# Replacements in a minibinder for a putative acetyltransferase

How does a small protein grip a surface that mixes oily side chains, opposite charges and exposed backbone? Nonpolar patches call for a close fit, while polar groups need partners to make up for the water they lose. The site here, on a putative acetyltransferase from Gammaproteobacteria, poses both problems to an 89-residue minibinder. All structures and outcomes below are computational predictions about the interface, not measurements.

Target sequence: MINLEVGTQIHYPILLKVWESSVRATHDFLQEQDIQALRPLLHTYFPDLNITFARLCCDSSIVGFTGVSENRIEMLFVDAAQRGKGVGKRLLRHAIDVQRADELDVNEQNPQAITFYKKHGFETVGRSEVDGQGRPYPLLHMKLRETSQVITYE

Starting binder: MSFAVVKANRKMNLYLAKLFYKDENGEFHIRNGLTLEEAGRKVEAEIYRIADELLASGASKEDAGIFIKNAFRFYNFYAEKYEESARRR

Structure prediction before any mutation:
């Protein structure tokens, strides 16, 4: 059983640990220096995000989180040991259905994440050759597919 | 780098993706028949437009400078790849 909770400043240290666990398992293309450079940046970004984290009922552990700003999912990370247990799906559904997020970026070199987002209704609408740090790690820009009923009456 | 700069970088990456594309053979092209010189002028104008938006929104001059440096670095990646592709043609 997974409970979703609002993240605040007291949670930031554990959220960074979750992020690092996830990234080391899912972003093989990143070097150690990339991870060390990103950690302080993420810490500075947390206050600008609406953070939701996932807690396991069985042991109260924090196992995943999202960060949403406006209509974008800026972060979604799941502890590597907890993958395949529906944590990512719960976080993503909450971001879509409750927080009304409909856009995100994903590294092209992370095919599991791309498959995950496509399964949940996102489609690729653009591509950048460099990431937000200017490194040659391409990003796919993804947007949630809208229902056709609304479109046909405009 | 602040979150405002993150958002500005994103705007710039999206703008560059409207000017340049990589085809299925890995070759880089400029859209709409533009020369590299014409694309460069458009990119420079967009860089300073976004920098002005940052300053108007309350971002520091330091943040605007960081964005400008990033934006030219993003453009240089595309320009270099385009020139490599053009030599092969």
């Amino acid at each position: 059983m997974i409970n979703l909770e609002v993240g605040t400043q007291i949670h930031y240290p554990i959220l960074l640990k979750v992020w690092e666990s996830s990234v080391r398992a899912t972003h093989d293309f990143l070097q150690e220096q990339d991870i060390q450079a990103l950690r302080p940046l993420l810490h500075t970004y947390f206050p600008d995000l609406n953070i939701t984290f996932a807690r396991l009922c069985c042991d109260s552990s924090i196992v995943g989180f999202t960060g949403v700003s406006e209509n974008r999912i800026e972060m979604l990370f799941v502890d590597a040991a907890q993958r395949g247990k529906g944590v990512g799906k719960r976080l993503l559904r909450h971001a879509i259905d409750v927080q009304r997020a409909d856009e995100l970026d994903v590294n092209e070199q992370n095919p599991q994440a791309i498959t995950f987002y496509k399964k949940h209704g996102f489609e690729t609408v653009g591509r950048s050759e460099v990431d937000g740090q200017g490194r040659p790690y391409p990003l796919l820009h993804m947007k949630l597919r809208e229902t056709s009923q609304v479109i046909t009456y405009e | 780098m602040s979150f405002a700069v993150v958002k500005a970088n994103r705007k710039m990456n999206l703008y560059l993706a409207k000017l340049f594309y990589k085809d299925e053979n890995g070759e880089f092209h400029i859209r709409n028949g533009l020369t590299l010189e014409e694309a460069g002028r458009k990119v420079e104008a967009e860089i300073y437009r976004i920098a002005d938006e940052l300053l108007a929104s309350g971002a520091s001059k330091e943040d605007a400078g960081i964005f400008i440096k990033n934006a030219f670095r993003f453009y240089n990646f595309y320009a270099e790849k385009y020139e490599e592709s053009a030599r092969r043609r």

The site includes a helical stretch around target Y45, strands bearing R72, E74, D105 and H141, and a loop from E129 to P136. Each step makes one replacement in the running best, initially the starting binder, and is compared with it.

## Step 1: L14→F

Problem: What happens when L14, in the binder's first helix, becomes an aromatic phenylalanine?

Solution: Predicted binding is about the same. Leucine rests against target H141, and phenylalanine does likewise. The larger side chain finds no new partner, which may explain why it adds nothing. The running best keeps L14.

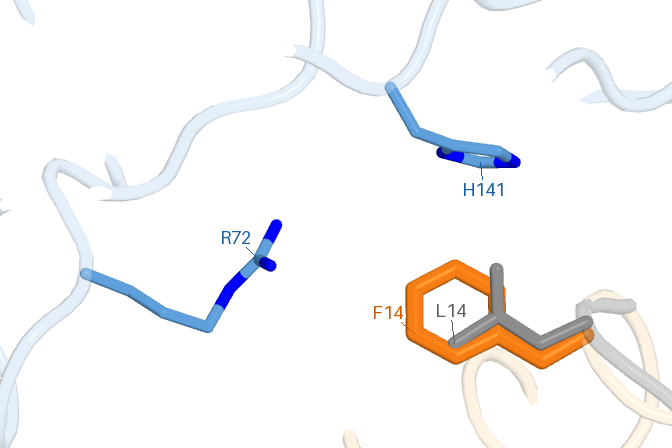
L14→F near target R72 and H141, with the old side chain in gray, the new one in orange and target residues in blue. In every panel, a dashed line is a polar contact in that particular model; the description keeps to bonds found in a majority of the models.

## Step 2: F74→M

Problem: How does the binder fare with methionine in place of F74, in its third helix?

Solution: It comes out ahead in the prediction, and M74 is carried forward. Phenylalanine lies against target V130 and G134, whereas methionine touches V130 and G132. Binder N9 also gains packing with G132, and binder N70 with Q133. A flexible nonpolar chain may follow this glycine-rich target loop more closely than a rigid ring, letting other residues settle in.

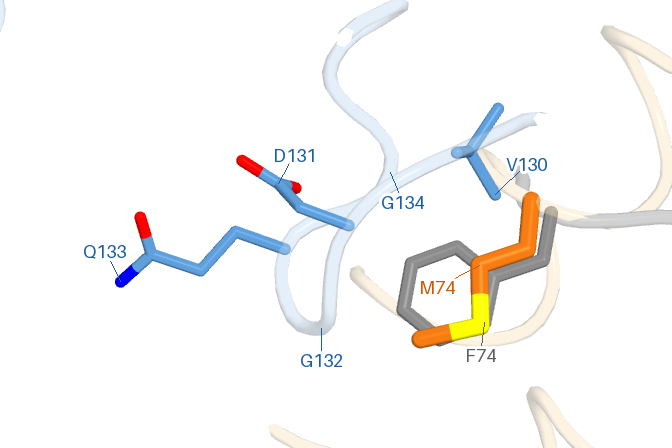
F74→M beside the target loop from V130 to G134.

## Step 3: F77→H

Problem: Also in the third helix, what follows from exchanging binder F77 for histidine?

Solution: The variant is predicted to bind worse. Phenylalanine covers target E129 and V130, but histidine retains only V130, and binder N70 loses its contact with target Q133. The smaller, more polar ring probably makes a poorer cover for this part of the loop. F77 stays.

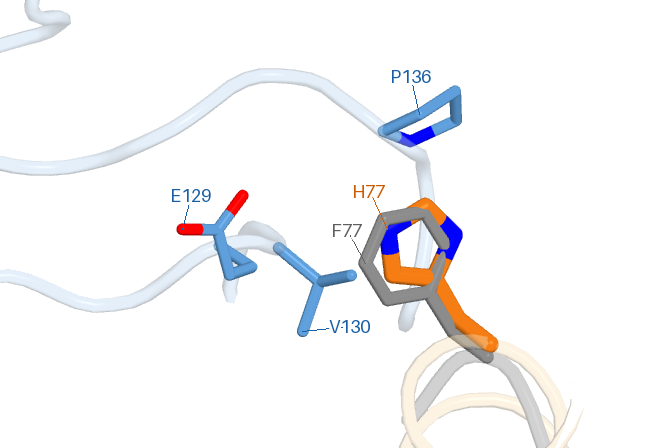
F77→H with target E129, V130 and P136.

## Step 4: R10→A

Problem: What is the effect of shortening binder R10, in the first helix, to alanine?

Solution: Predicted binding is far weaker. Arginine forms salt bridges with target E74 and D105 while lying against target R72, despite their like charges. Alanine makes no lasting contact with the target. Binder N13 gains a hydrogen bond to target S128, and binder K22 packs against E129, but these do not compensate. The acidic pair appears to need a positive partner, and R10 is retained.

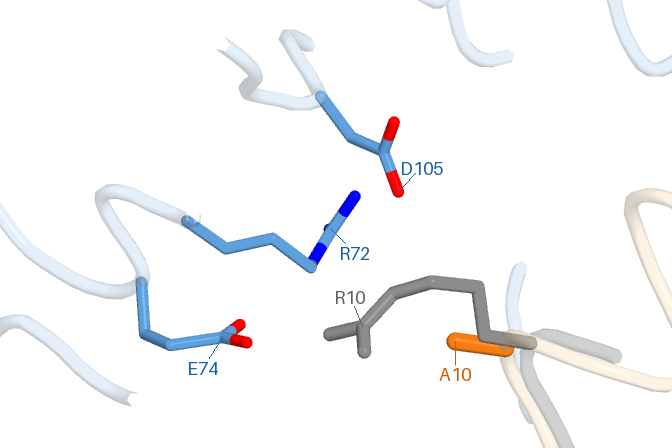
R10→A with target R72, E74 and D105.

## Step 5: F3→L

Problem: Near the start of the first helix, how does leucine compare with binder F3?

Solution: Predicted binding is stronger, and L3 joins M74 in the running best. Phenylalanine touches target Y45, D48, L49 and E74. Leucine keeps Y45 and D48, gives up the others and reaches S69, while its backbone forms a hydrogen bond to D48. The smaller side chain plausibly lets the end of the helix sit where that bond can form, while still offering Y45 a nonpolar neighbour.

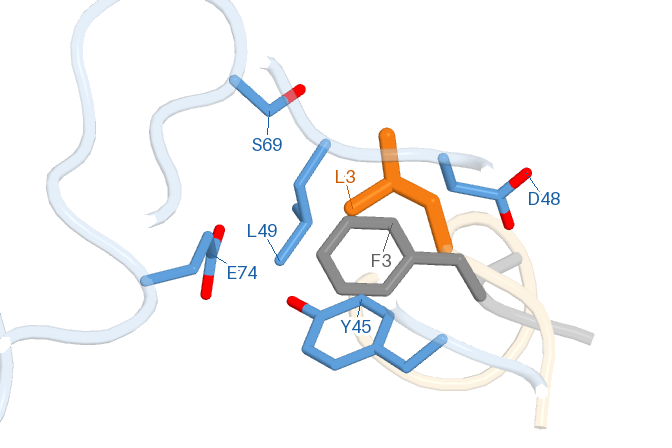
F3→L among target Y45, D48, L49, S69 and E74.

## Step 6: F77→Y

Problem: What does a hydroxyl group do when added to the ring of binder F77?

Solution: The prediction is essentially unchanged. In the running best, phenylalanine now meets target P136 as well as E129 and V130, and tyrosine meets the same residues. Taken with the histidine result, this suggests that the six-membered ring does the work, with the hydroxyl tolerated but unused. F77 remains.

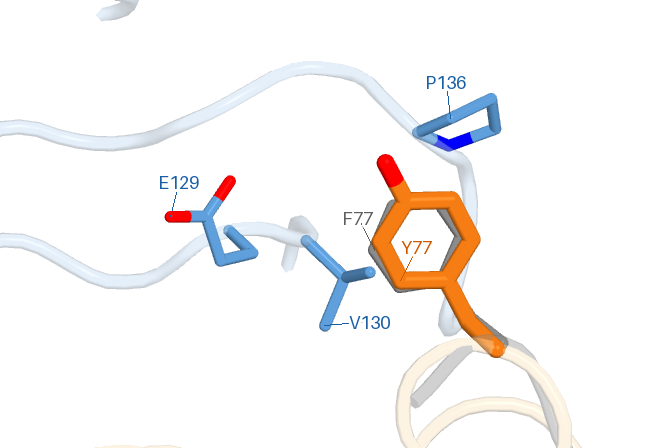
F77→Y against target E129, V130 and P136.

## Step 7: Y78→F

Problem: And what if the next residue in the third helix, binder Y78, has its hydroxyl removed?

Solution: This design comes out behind in the prediction. Tyrosine both leans on target E129 and hydrogen-bonds to its backbone. Phenylalanine preserves the packing but cannot make the bond, and binder L14 also loses touch with target H141. Unlike at position 77, the hydroxyl here has a partner, which likely explains its value. Y78 is kept.

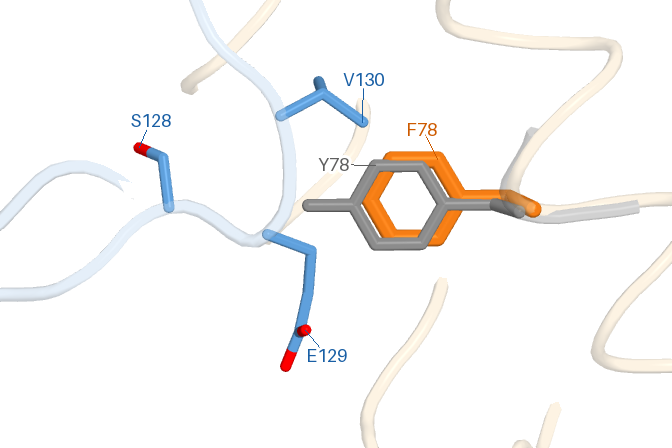
Y78→F beside target S128, E129 and V130.

## Step 8: M1→W

Problem: How does tryptophan serve in place of M1, in the loop that begins the binder?

Solution: The result is expected to be a weaker binder. Methionine nestles against target L41, and its backbone hydrogen-bonds to T44 and to the backbone of L41. Tryptophan keeps the T44 bond and spreads across L38, L41 and Q133, but the backbone bond to L41 disappears. The bulky ring may pull the terminus out of position, at a cost its wider reach does not repay. M1 stays.

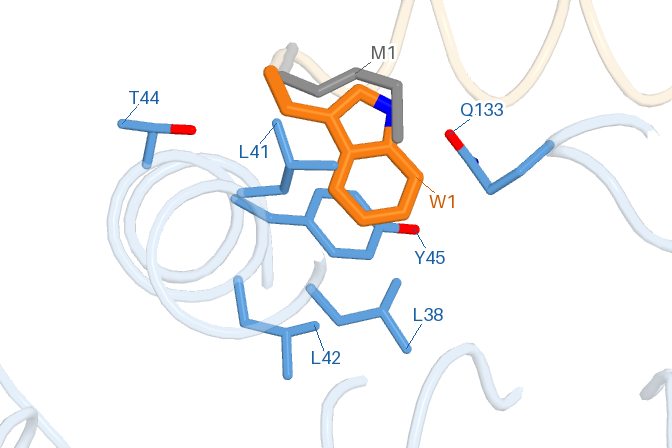
M1→W near target L38, L41, T44, Y45 and Q133.

## Step 9: R10→S

Problem: What happens with a small polar residue, serine, at binder position 10?

Solution: The design is predicted to bind far worse. Arginine's salt bridges to target E74 and D105 vanish, and serine only grazes R72 and D105. Binder K7 gains a hydrogen bond to target S69, while binder L3 slips away from Y45 and S69. Like alanine, serine is short and uncharged, so reach and positive charge seem to be what this position needs. R10 is retained.

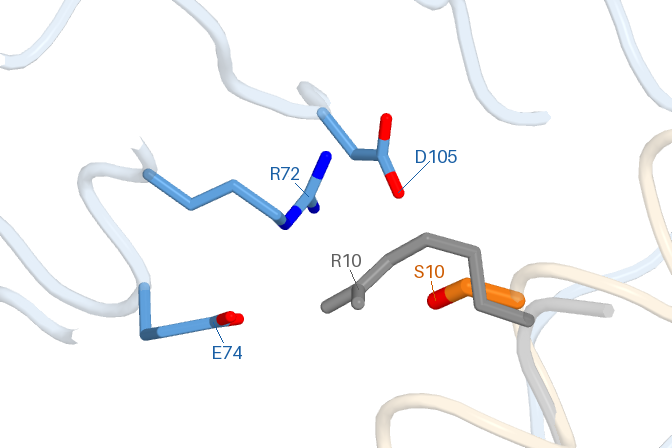
R10→S facing target R72, E74 and D105.

## Step 10: V6→L

Problem: In the first helix, what comes of lengthening binder V6 to leucine?

Solution: Predicted binding is weaker. Valine sits against target Y45, whereas leucine, though larger, only brushes Y45 and E74. Binder L3 also loses Y45 and S69, although binder K7 picks up a hydrogen bond to S69. The longer side chain may fit poorly enough to shift this end of the helix. The running best keeps V6.

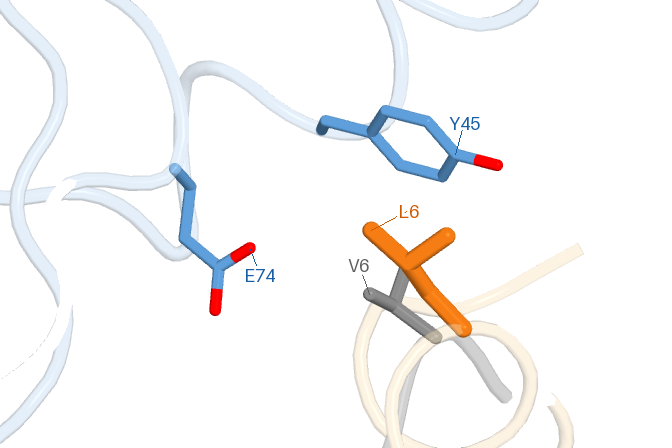
V6→L next to target Y45 and E74.

## Step 11: R73→K

Problem: How does lysine compare with binder R73, in the third helix?

Solution: The two come out about level in the prediction. Arginine hydrogen-bonds to the backbone of target Q133, touches G134 and lies near the like-charged R135. Lysine keeps only the G134 contact. Either the hydrogen bond is worth little, or its loss is offset by less repulsion from R135. R73 stays.

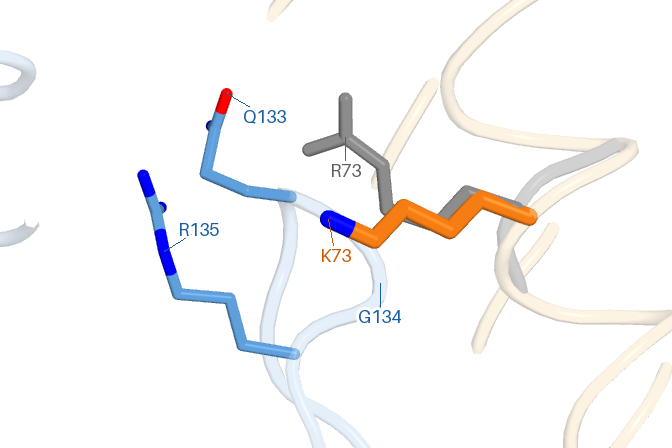
R73→K with target Q133, G134 and R135.

## Step 12: L14→F

Problem: With L3 and M74 now in the binder, what does phenylalanine do at position 14?

Solution: Again, predicted binding hardly changes. Both leucine and phenylalanine contact target H141. A backbone hydrogen bond appears between binder M1 and target Y45, far from the replacement, but brings no clear advantage. L14 remains.

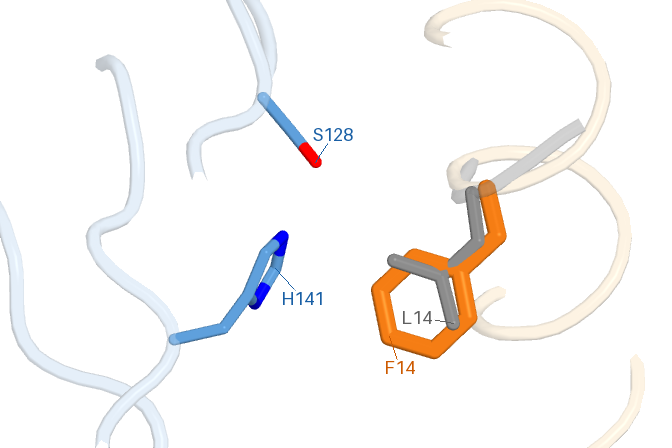
L14→F near target S128 and H141.

## Step 13: R73→M

Problem: What follows when binder R73 becomes an uncharged methionine?

Solution: The variant is expected to bind about as well as the running best. Methionine makes only glancing contact with target Q133 and G134, giving up arginine's backbone hydrogen bond along with the like-charge pairing with R135. Since lysine also changes little, this position seems to contribute little on balance. R73 is kept.

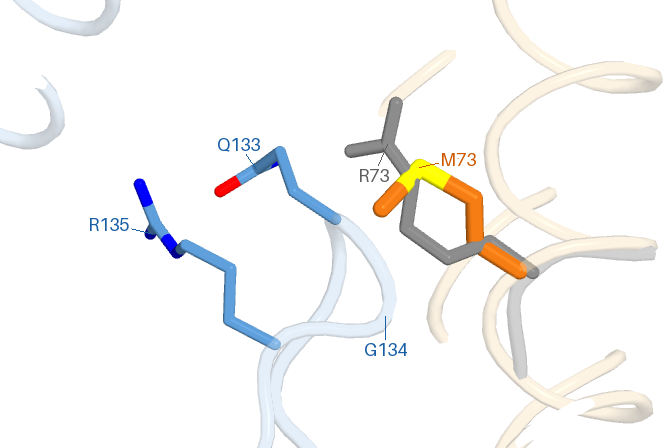
R73→M beside target Q133, G134 and R135.

## Step 14: L14→Y

Problem: How does tyrosine, a ring with a polar tip, fare at binder position 14?

Solution: It makes no real difference to predicted binding. Tyrosine lies against target H141 just as leucine does, and its hydroxyl gains no hydrogen bond to the target. Each of the bulky side chains tried here seems able to supply this contact. L14 stays.

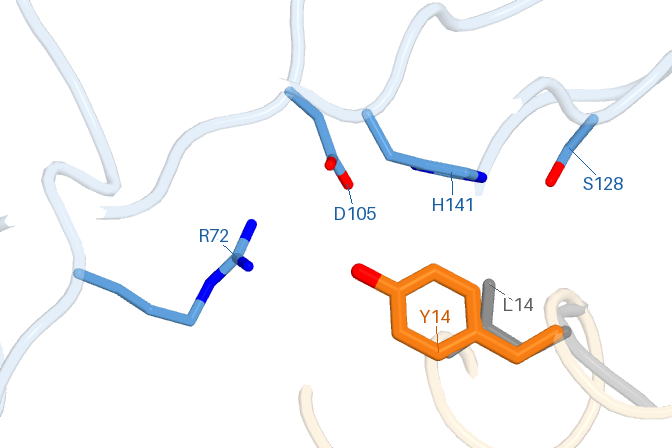
L14→Y among target R72, D105, S128 and H141.

## Step 15: V6→P

Problem: What is the effect of proline in place of binder V6?

Solution: The design falls behind in the prediction. Proline still touches target Y45, but contacts around it rearrange. Binder M1 loses its hydrogen bond to target T44, binder L3 trades S69 for L49, and binder R10 swaps its salt bridge with E74 for one with E103. Proline lacks a backbone NH and may distort the helix. Leucine also dislodges L3 from S69, so valine, which is retained, seems to help position its neighbours.

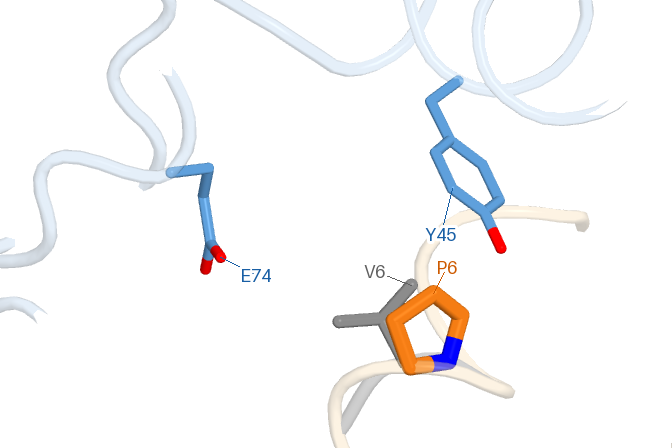
V6→P with target Y45 and E74.

## Step 16: A17→Y

Problem: Farther along the first helix, what happens when binder A17 grows into tyrosine?

Solution: The variant is predicted to bind worse. Alanine scarcely reaches target R127 and S128, while tyrosine settles against R127. However, binder L14 loses target H141, and binder Y78 loses its hydrogen bond to the E129 backbone. The added bulk probably pushes nearby residues off their partners. A17 stays.

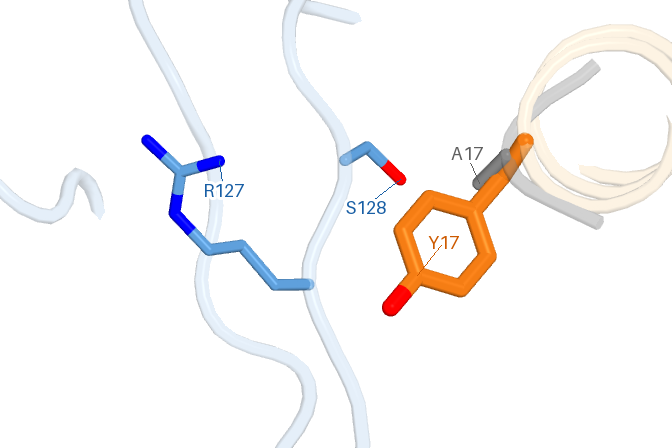
A17→Y beside target R127 and S128.

## The resulting design

The best design overall carries F74→M and F3→L. It is expected to be a far stronger binder than the starting design, and its interface is predicted with confidence.

Final binder: MSLAVVKANRKMNLYLAKLFYKDENGEFHIRNGLTLEEAGRKVEAEIYRIADELLASGASKEDAGIFIKNAFRMYNFYAEKYEESARRR

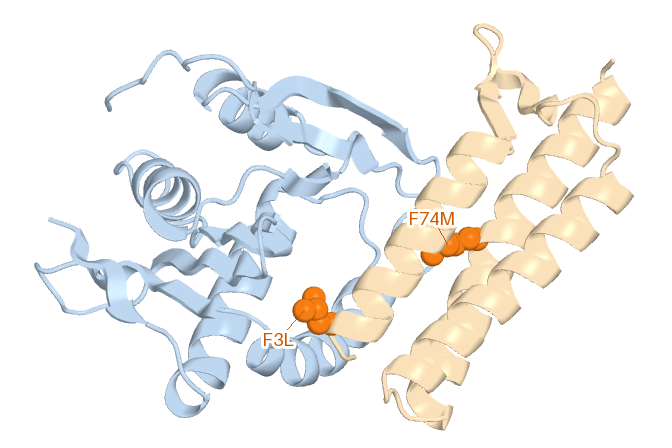
The whole final complex, with the target in pale blue, the binder in pale orange and the side chains that differ from the start as orange spheres.

## What this target wants from a binder

Above all, the predictions favor a long, positive side chain at binder position 10, where arginine pairs with target E74 and D105. Around target L41 and Y45, they favor modest nonpolar residues: binder M1, L3 and V6, with backbone hydrogen bonds holding the start of the chain.

Along the target loop from E129 to P136, they favor flexible methionine at binder position 74, phenylalanine or tyrosine at 77, and tyrosine at 78 for its bond to the backbone. Binder N9 and N13 also bond to that loop's backbone, and binder K7 and K22 pair with target E70 and E129, though none of these is tested by replacement. Binder positions 14 and 73 tolerate the alternatives tried.

The predictions disfavor short, uncharged residues at binder position 10, added bulk at 1, 6 or 17, proline at 6, histidine at 77 and loss of the hydroxyl at 78. On this surface, a replacement that gains a contact can still lower predicted binding if existing ones are lost.